# A nanobody against a conserved Sulfolobaceae protein

The target is a conserved protein from Sulfolobaceae.

Target sequence: MEINRMGNNKLKILVDTNILMNVYDGIDPFELVISYLEYKPEFYVSKATIMELDKFLNEEKSVIKQKRARVAMLYLETNKSSWTLIDEADNILVDNLLLELCKQYNFIIFTSDRILKNRALKEGIKVIYLVPKGKNISLNFII

Starting nanobody sequence: QVQLQESGGGLVQPGGSLRLSCAASGTISSRPSMGWYRQAPGKERELVASIMLGDVKRYAESVEGRFTISRDNVKNTLYLQMNSLKPEDTAMYYCRDKMTGSWGQGTQVTVSS

Predicted structure:
């Protein structure tokens, strides 16, 4: 029974920056997905996301945004065993890179950004969407 | 609570190499984002290299290909390997814990014939 679920293409989920920034508000993004799926998928974080969080830590004037980035970075460190870094060269806009990675690796994009969600849907990319101000996720595909 | 101590600076000829070290101590156990900065006389302090979570690295354009940032998490030490040094690399070099904002006292690097 468990083998059928795990043996039939373990989901591969690419997490965007905004999802991680929600940890400050009490959201546990990995656990939300794990609880919904009832098993642990493969989570991925791009190099671009790490660099964007680092920029927010040091170059952002908004104190709240800095705090959100700090919490996001600590969340990734604490959960280091739960995700894999995608170390790819970044010569394009971050959102374009994320969509390219999803196509290349058959990733599902995990986002709270409505614009990125709509772009992903138009390109046939599966989306897990964090509903604003809630602990709810929405999937546009059947498991 | 984080104390940072740089070492390894000095006088070196153009084309030479130096390796800077930054020993980190204190009560904090996790340092996911660290960096090297430098400040030449009369100029603002600038980022030279960052090392981030997952060992993601970023370099200033002026040092790309010549400098390498690294760390040893067992020794709690951050390193900057500086090769092919140029006179414009002359500056005071500072280690920073980017999570806490803490700075070291700095170590002088002088590149001169």
């Amino acid at each position: 029974m468990e083998i059928n679920r795990m043996g039939n293409n373990k989901l591969k989920i690419l997490v965007d920056t905004n999802i991680l920034m929600n940890v400050y508000d009490g959201i546990d993004p990995f656990e939300l997905v794990i609880s919904y799926l009832e098993y642990k998928p493969e989570f991925y974080v791009s190099k671009a996301t790490i660099m964007e969080l680092d920029k927010f830590l040091n170059e952002e004037k908004s104190v709240i945004k800095q705090k959100r980035a700090r919490v996001a970075m600590l969340y990734l460190e604490t959960n280091k065993s739960s995700w894999t870094l995608i170390d790819e060269a970044d010569n394009i806009l971050v959102d374009n890179l994320l969509l390219e990675l999803c196509k290349q690796y058959n990733f599902i994009i995990f986002t709270s950004d409505r614009i990125l969600k709509n772009r992903a849907l138009k390109e046939g990319i599966k989306v897990i969407y964090l509903v604003p101000k809630g602990k709810n996720i929405s999937l546009n595909f059947i498991i | 609570q984080v104390q940072l101590q740089e070492s390894g600076g000095g006088l070196v000829q153009p084309g030479g190499s130096l390796r800077l070290s930054c020993a980190a101590s204190g009560t904090i156990s996790s340092r996911p984002s660290m960096g090297w900065y430098r400040q030449a006389p009369g100029k603002e302090r600038e980022l030279v290299a960052s090392i981030m979570l997952g060992d993601v690295k970023r370099y200033a354009e002026s040092v790309e290909g010549r400098f390498t940032i690294s760390r040893d998490n067992v020794k709690n030490t951050l390193y900057l390997q500086m090769n092919s040094l140029k006179p414009e690399d002359t500056a005071m070099y500072y280690c920073r814990d980017k999570m806490t904002g803490s700075w070291g006292q700095g170590t002088q690097v002088t590149v001169s014939s």

All structures here are computed rather than measured, so every effect on binding is a prediction.

## Design 1: L53Y

L53Y in the binder is predicted to impair binding severely. The original leucine, in CDR2, nestles against M73, L76, E77 and W83 of the target. With tyrosine there, the complex cannot be modeled with confidence. This largely nonpolar patch may suit a branched side chain better than a longer, rigid ring. Leucine stays.

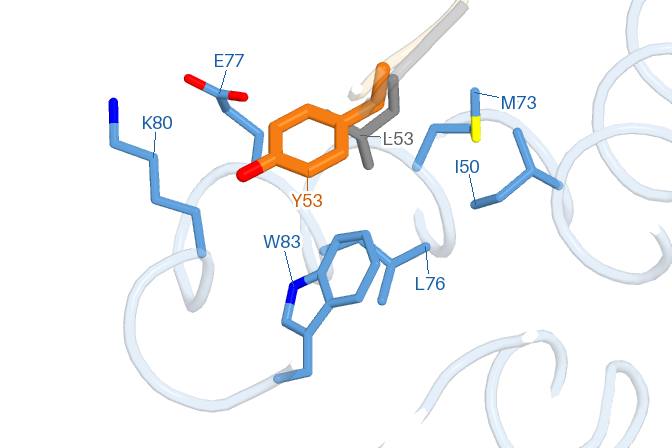
L53Y beside target I50, M73, L76, E77, K80 and W83, with the old side chain in gray, the new one in orange and target residues in blue. Here and below, any dashes link polar atoms that lie close in one sampled model; the text follows the consensus of the predictions, so the two can differ.

## Design 2: K98L

Where K98L is made, the binder's predicted affinity drops sharply. In CDR3, the lysine forms a salt bridge with target D54. Leucine has no charge to offer and rests against target N58 instead, while binder M52 loses contact with target M51. The missing ion pair is the likeliest cause, and lysine is retained.

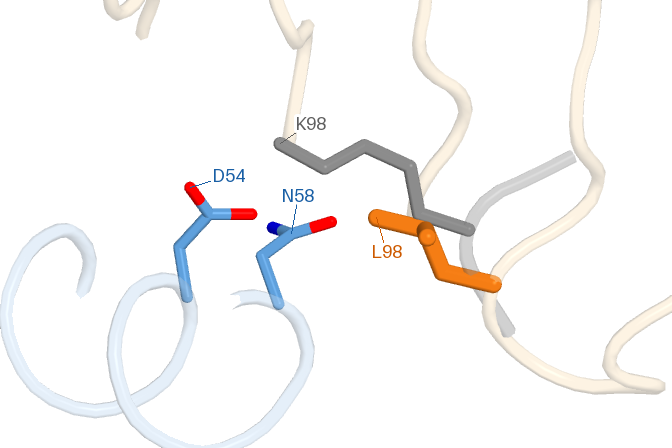
K98L with target residues D54 and N58.

## Design 3: V56L

Against the best design so far, still the starting sequence, the V56L variant is predicted to bind about equally well. The CDR2 valine lies against target K47, I50, M51 and L85, and leucine keeps all but M51. Elsewhere, binder K98 gains contact with target L57 and a hydrogen bond to target N58, but target R70 loses its hydrogen bond to the backbone of binder M99 and finds the like-charged binder R96 nearby. These shifts may cancel. The mutation is not adopted.

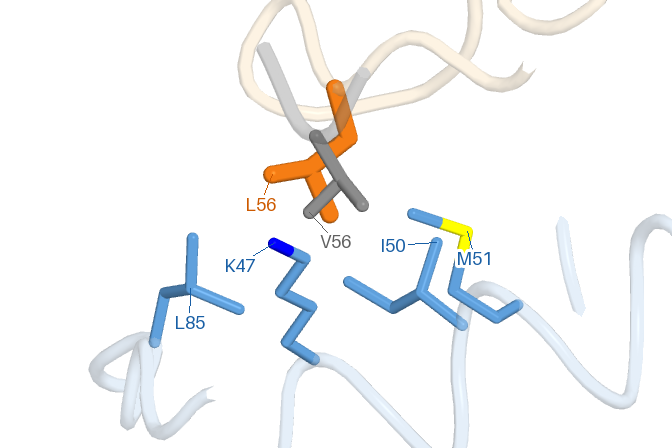
V56L among target residues K47, I50, M51 and L85.

## Design 4: S33R

Once S33R is introduced, the modeled interaction weakens greatly. The small CDR1 serine makes a hydrogen bond to target D54, whereas the arginine variant has no reliable placement on the target. Arginine could in principle pair with an aspartate, so the result suggests that there is too little room for it here. Serine remains.

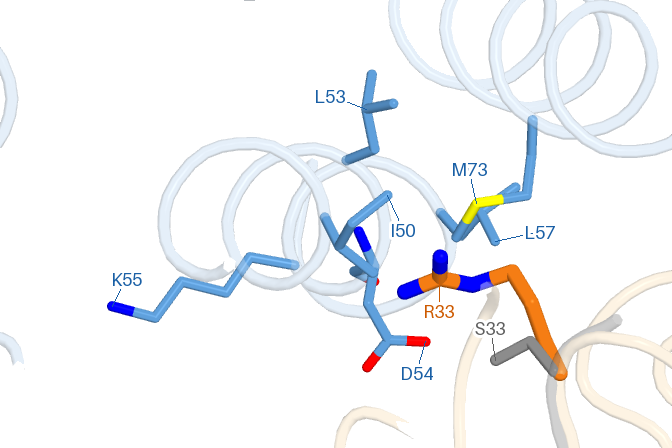
The S33R variant superimposed on the earlier design's pose, with target residues I50, L53, D54, K55, L57 and M73.

## Design 5: S30T

In models of the complex, the S30T variant binds about as favorably as the best design so far. Both serine and threonine at this CDR1 position only graze target E77, although binder P32 settles against that glutamate in the variant. An extra methyl group seems to matter little at so light a contact, and it is not carried forward.

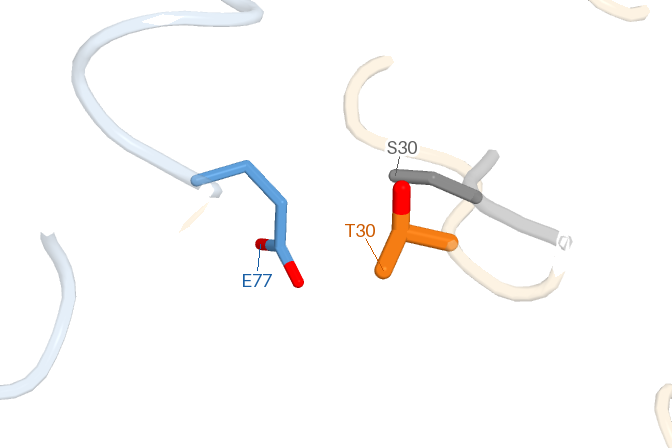
S30T next to target residue E77.

## Design 6: R58Y

The computed verdict on R58Y is that it benefits binding. The CDR2 arginine leans on target M51 and forms salt bridges with target D54 and E59, but it also lies near the positive charge of target K55. Tyrosine gives up the bridges and only brushes M51.

Relief of repulsion may contribute, and exposed salt bridges often yield little once the cost of stripping water from their charges is paid. Still, the contacts alone do not explain the gain. R58Y is kept and defines the best design so far.

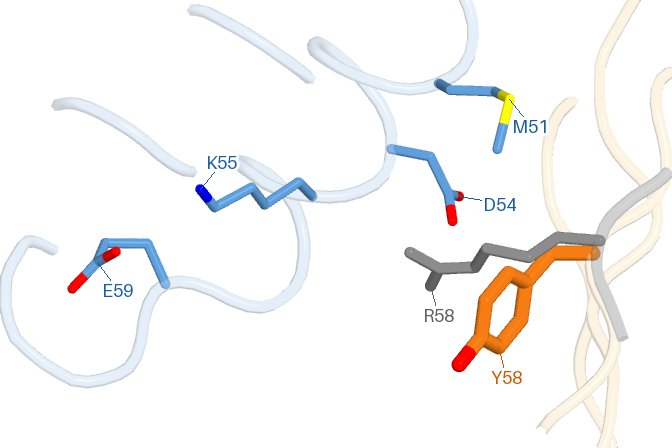
R58Y with target residues M51, D54, K55 and E59.

## Design 7: S33Y

S33Y, added to the R58Y binder, brings a large predicted impairment. The serine hydrogen-bonds to target D54, while the tyrosine variant yields no trustworthy bound arrangement. Tyrosine keeps a hydroxyl but carries it much farther from the backbone. Since a charged and an aromatic replacement both fare badly, bulk is the probable common cause. The mutation is dropped.

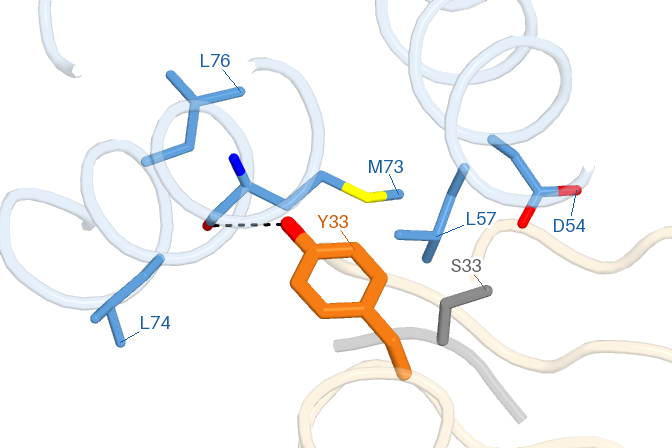
S33Y amid target residues D54, L57, M73, L74 and L76.

## Design 8: R96G

Where R96G is made, predicted affinity is essentially preserved. The CDR3 arginine donates a hydrogen bond to target N58, and glycine makes no lasting contact with the target. That bond apparently adds little on balance, perhaps because holding a long, flexible side chain still has its own cost. With nothing gained, arginine stays.

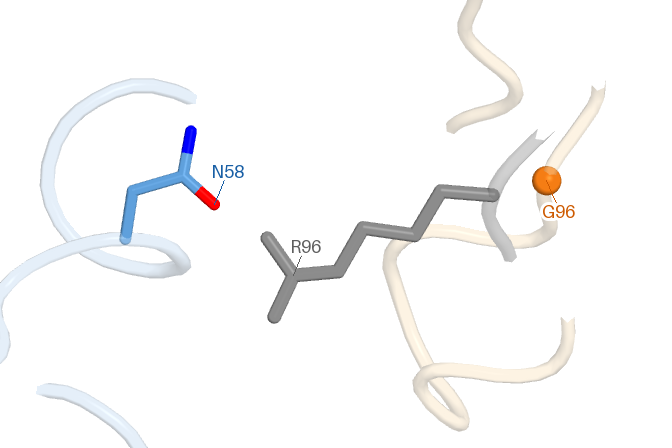
R96G near target residue N58.

## Design 9: P32N

Compared with the best design so far, the P32N variant is expected to be the weaker binder. The CDR1 proline only skims target M73, L74 and E77. Asparagine hydrogen-bonds to the M73 backbone and to E77, against which it also packs, while binder L53 loses contact with target I50. The new bonds may not repay the displacement of water, or proline may help by holding the loop in shape. Proline is retained.

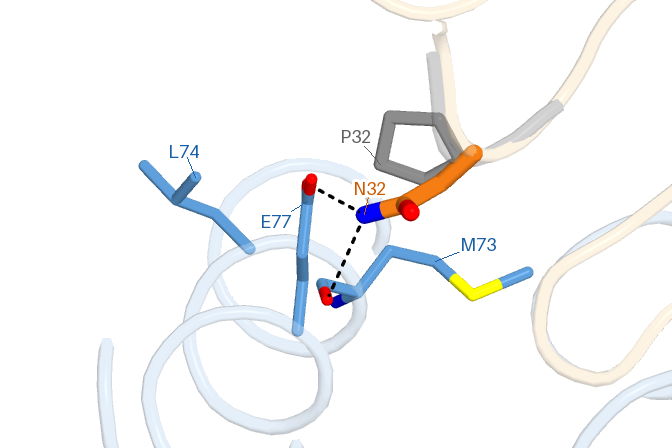
P32N with target residues M73, L74 and E77.

## Design 10: G54R

Once G54R is introduced, the predicted interaction strengthens. The CDR2 glycine scarcely reaches target L85. Arginine extends to hydrogen-bond with the backbone of target K80 and W83, and it lies against W83. Backbone carbonyls are natural acceptors for a guanidinium group, which plausibly accounts for the gain.

Other contacts shift too. Binder S50 gains a hydrogen bond to target D54, binder M52 meets target M73, and binder K98 replaces M99 against target L57, while binder L53 leaves target I50. The best design so far is now R58Y+G54R.

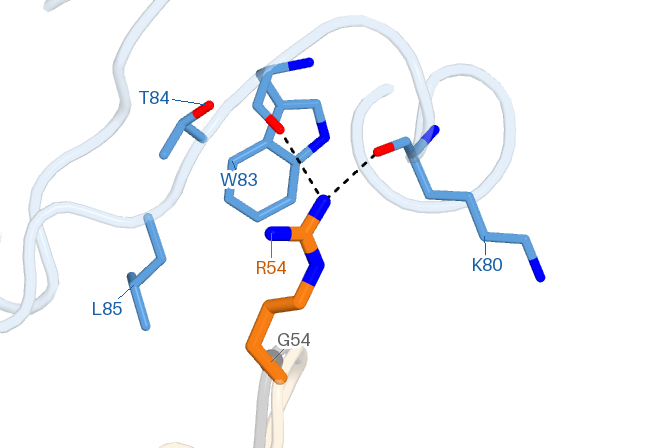
G54R alongside target residues K80, W83, T84 and L85.

## Design 11: Y58L

Y58L is predicted to impair binding. In the best design so far, the tyrosine now rests against target M51, which leucine hardly touches. Aromatic rings pair well with methionine, and the shorter leucine may lack the reach. Both residues are neutral, so removal of charge is probably only part of tyrosine's advantage at this position. Tyrosine is kept.

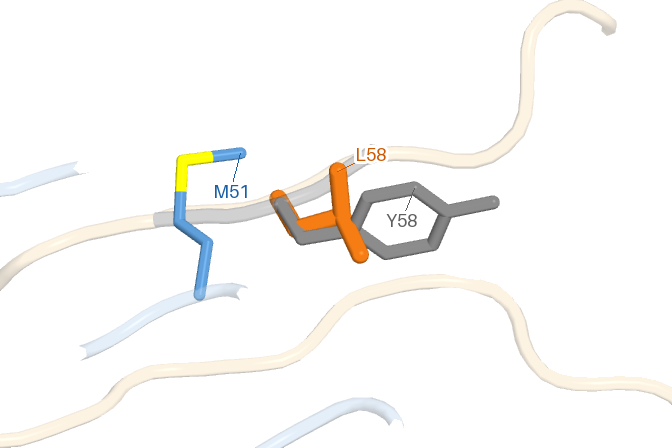
Y58L beside target residue M51.

## Design 12: S50Y

In simulated complexes, the S50Y variant binds far less favorably than the best design so far. The CDR2 serine offers a hydrogen bond to target D54, and with tyrosine the binder's placement becomes uncertain. As at binder position 33, a large side chain probably crowds the space around the aspartate. Serine stays.

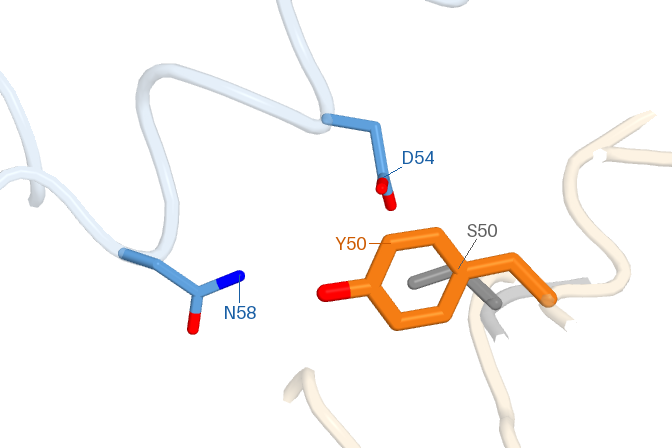
S50Y with target residues D54 and N58.

## Design 13: M52Q

By computation, M52Q is detrimental. The CDR2 methionine spreads across target I50, M51, D54 and M73. Glutamine keeps only the D54 contact, adding a hydrogen bond to it. Binder L53 regains target I50 and binder M99 regains target L57, without making up the difference. The side chains are similar in length, so the cost likely comes from placing a polar amide where nonpolar packing is needed. Methionine remains.

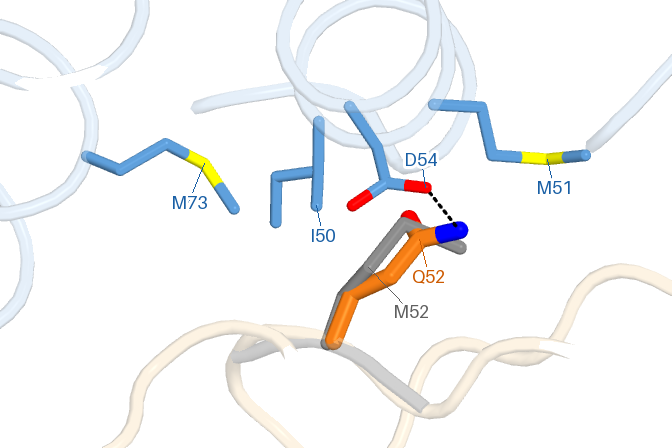
M52Q among target residues I50, M51, D54 and M73.

## Design 14: M99Q

Set against the best design so far, the M99Q variant is predicted to bind more weakly. The CDR3 methionine covers target R70, M73 and L74, and its own backbone hydrogen-bonds to R70. Glutamine bonds to the backbone of R70 but loses the packing. Target R70 also gains a hydrogen bond with the backbone of binder K98 and an unfavorable positive neighbor in binder R96. Again, polar bonds seem a poor exchange for hydrophobic contact, and the mutation is set aside.

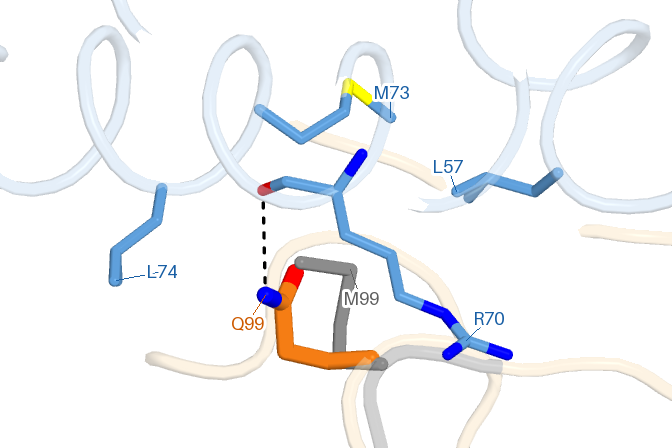
M99Q with target residues L57, R70, M73 and L74.

## Design 15: L53Y

Once L53Y is introduced into the R58Y+G54R binder, the modeled interaction weakens drastically. Leucine here contacts target M73, L76 and E77. Tyrosine keeps E77 and reaches target W83 but gives up M73 and L76. Binder V56 also parts from target L85, and binder Y58 from target M51. Together with design 1, this suggests that the ring fits poorly and unseats other parts of CDR2. Leucine is retained.

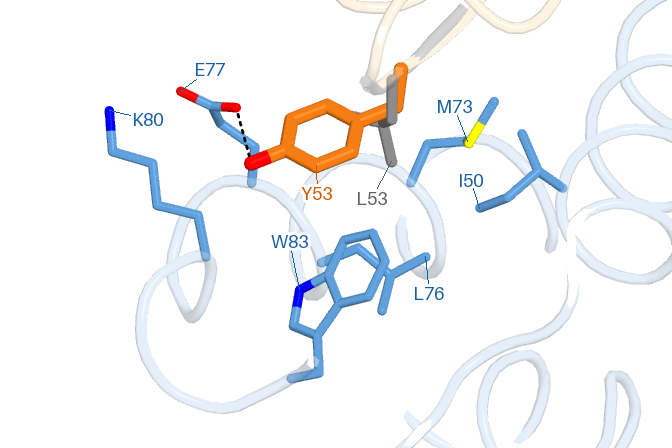
L53Y beside target residues I50, M73, L76, E77, K80 and W83.

## The final design: R58Y+G54R

The best design overall is design 10, R58Y+G54R, which is predicted to bind far better than the starting nanobody. Its interface is modeled with confidence.

Final sequence: QVQLQESGGGLVQPGGSLRLSCAASGTISSRPSMGWYRQAPGKERELVASIMLRDVKYYAESVEGRFTISRDNVKNTLYLQMNSLKPEDTAMYYCRDKMTGSWGQGTQVTVSS

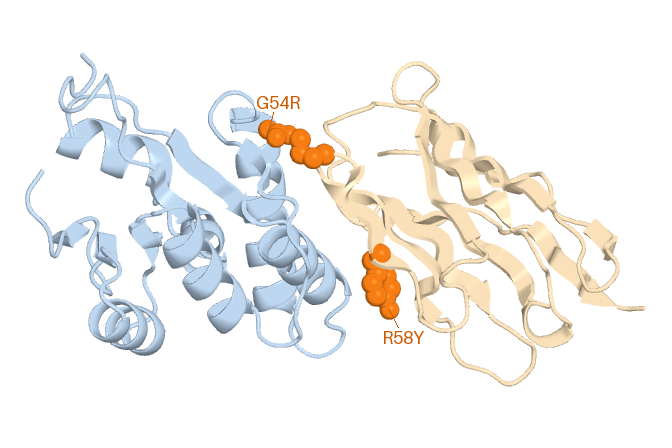
The whole final complex, with the target in pale blue, the binder in pale orange and the side chains introduced by R58Y+G54R as orange spheres.

## What this target wants from a binder

On this mostly helical site, the predictions favor nonpolar side chains at binder positions 52, 53, 56 and 99, covering target I50, M51, M73, L74, L76 and L85. Methionine suits 52 and 99, leucine suits 53, and either valine or leucine serves at 56. Around target D54, they favor small hydrogen-bond donors at binder 33 and 50 and a positive charge at 98. The predicted gains come from arginine at binder 54, reaching the backbone of target K80 and W83, and from tyrosine at binder 58, beside target M51. Binder positions 30 and 96 tolerate the mutations tried.

The predictions argue against bulk at binder 33 or 50, tyrosine at 53, glutamine at 52 or 99, leucine in place of Y58 or K98, and asparagine in place of P32. They also caution against buying a new hydrogen bond at the price of nonpolar packing.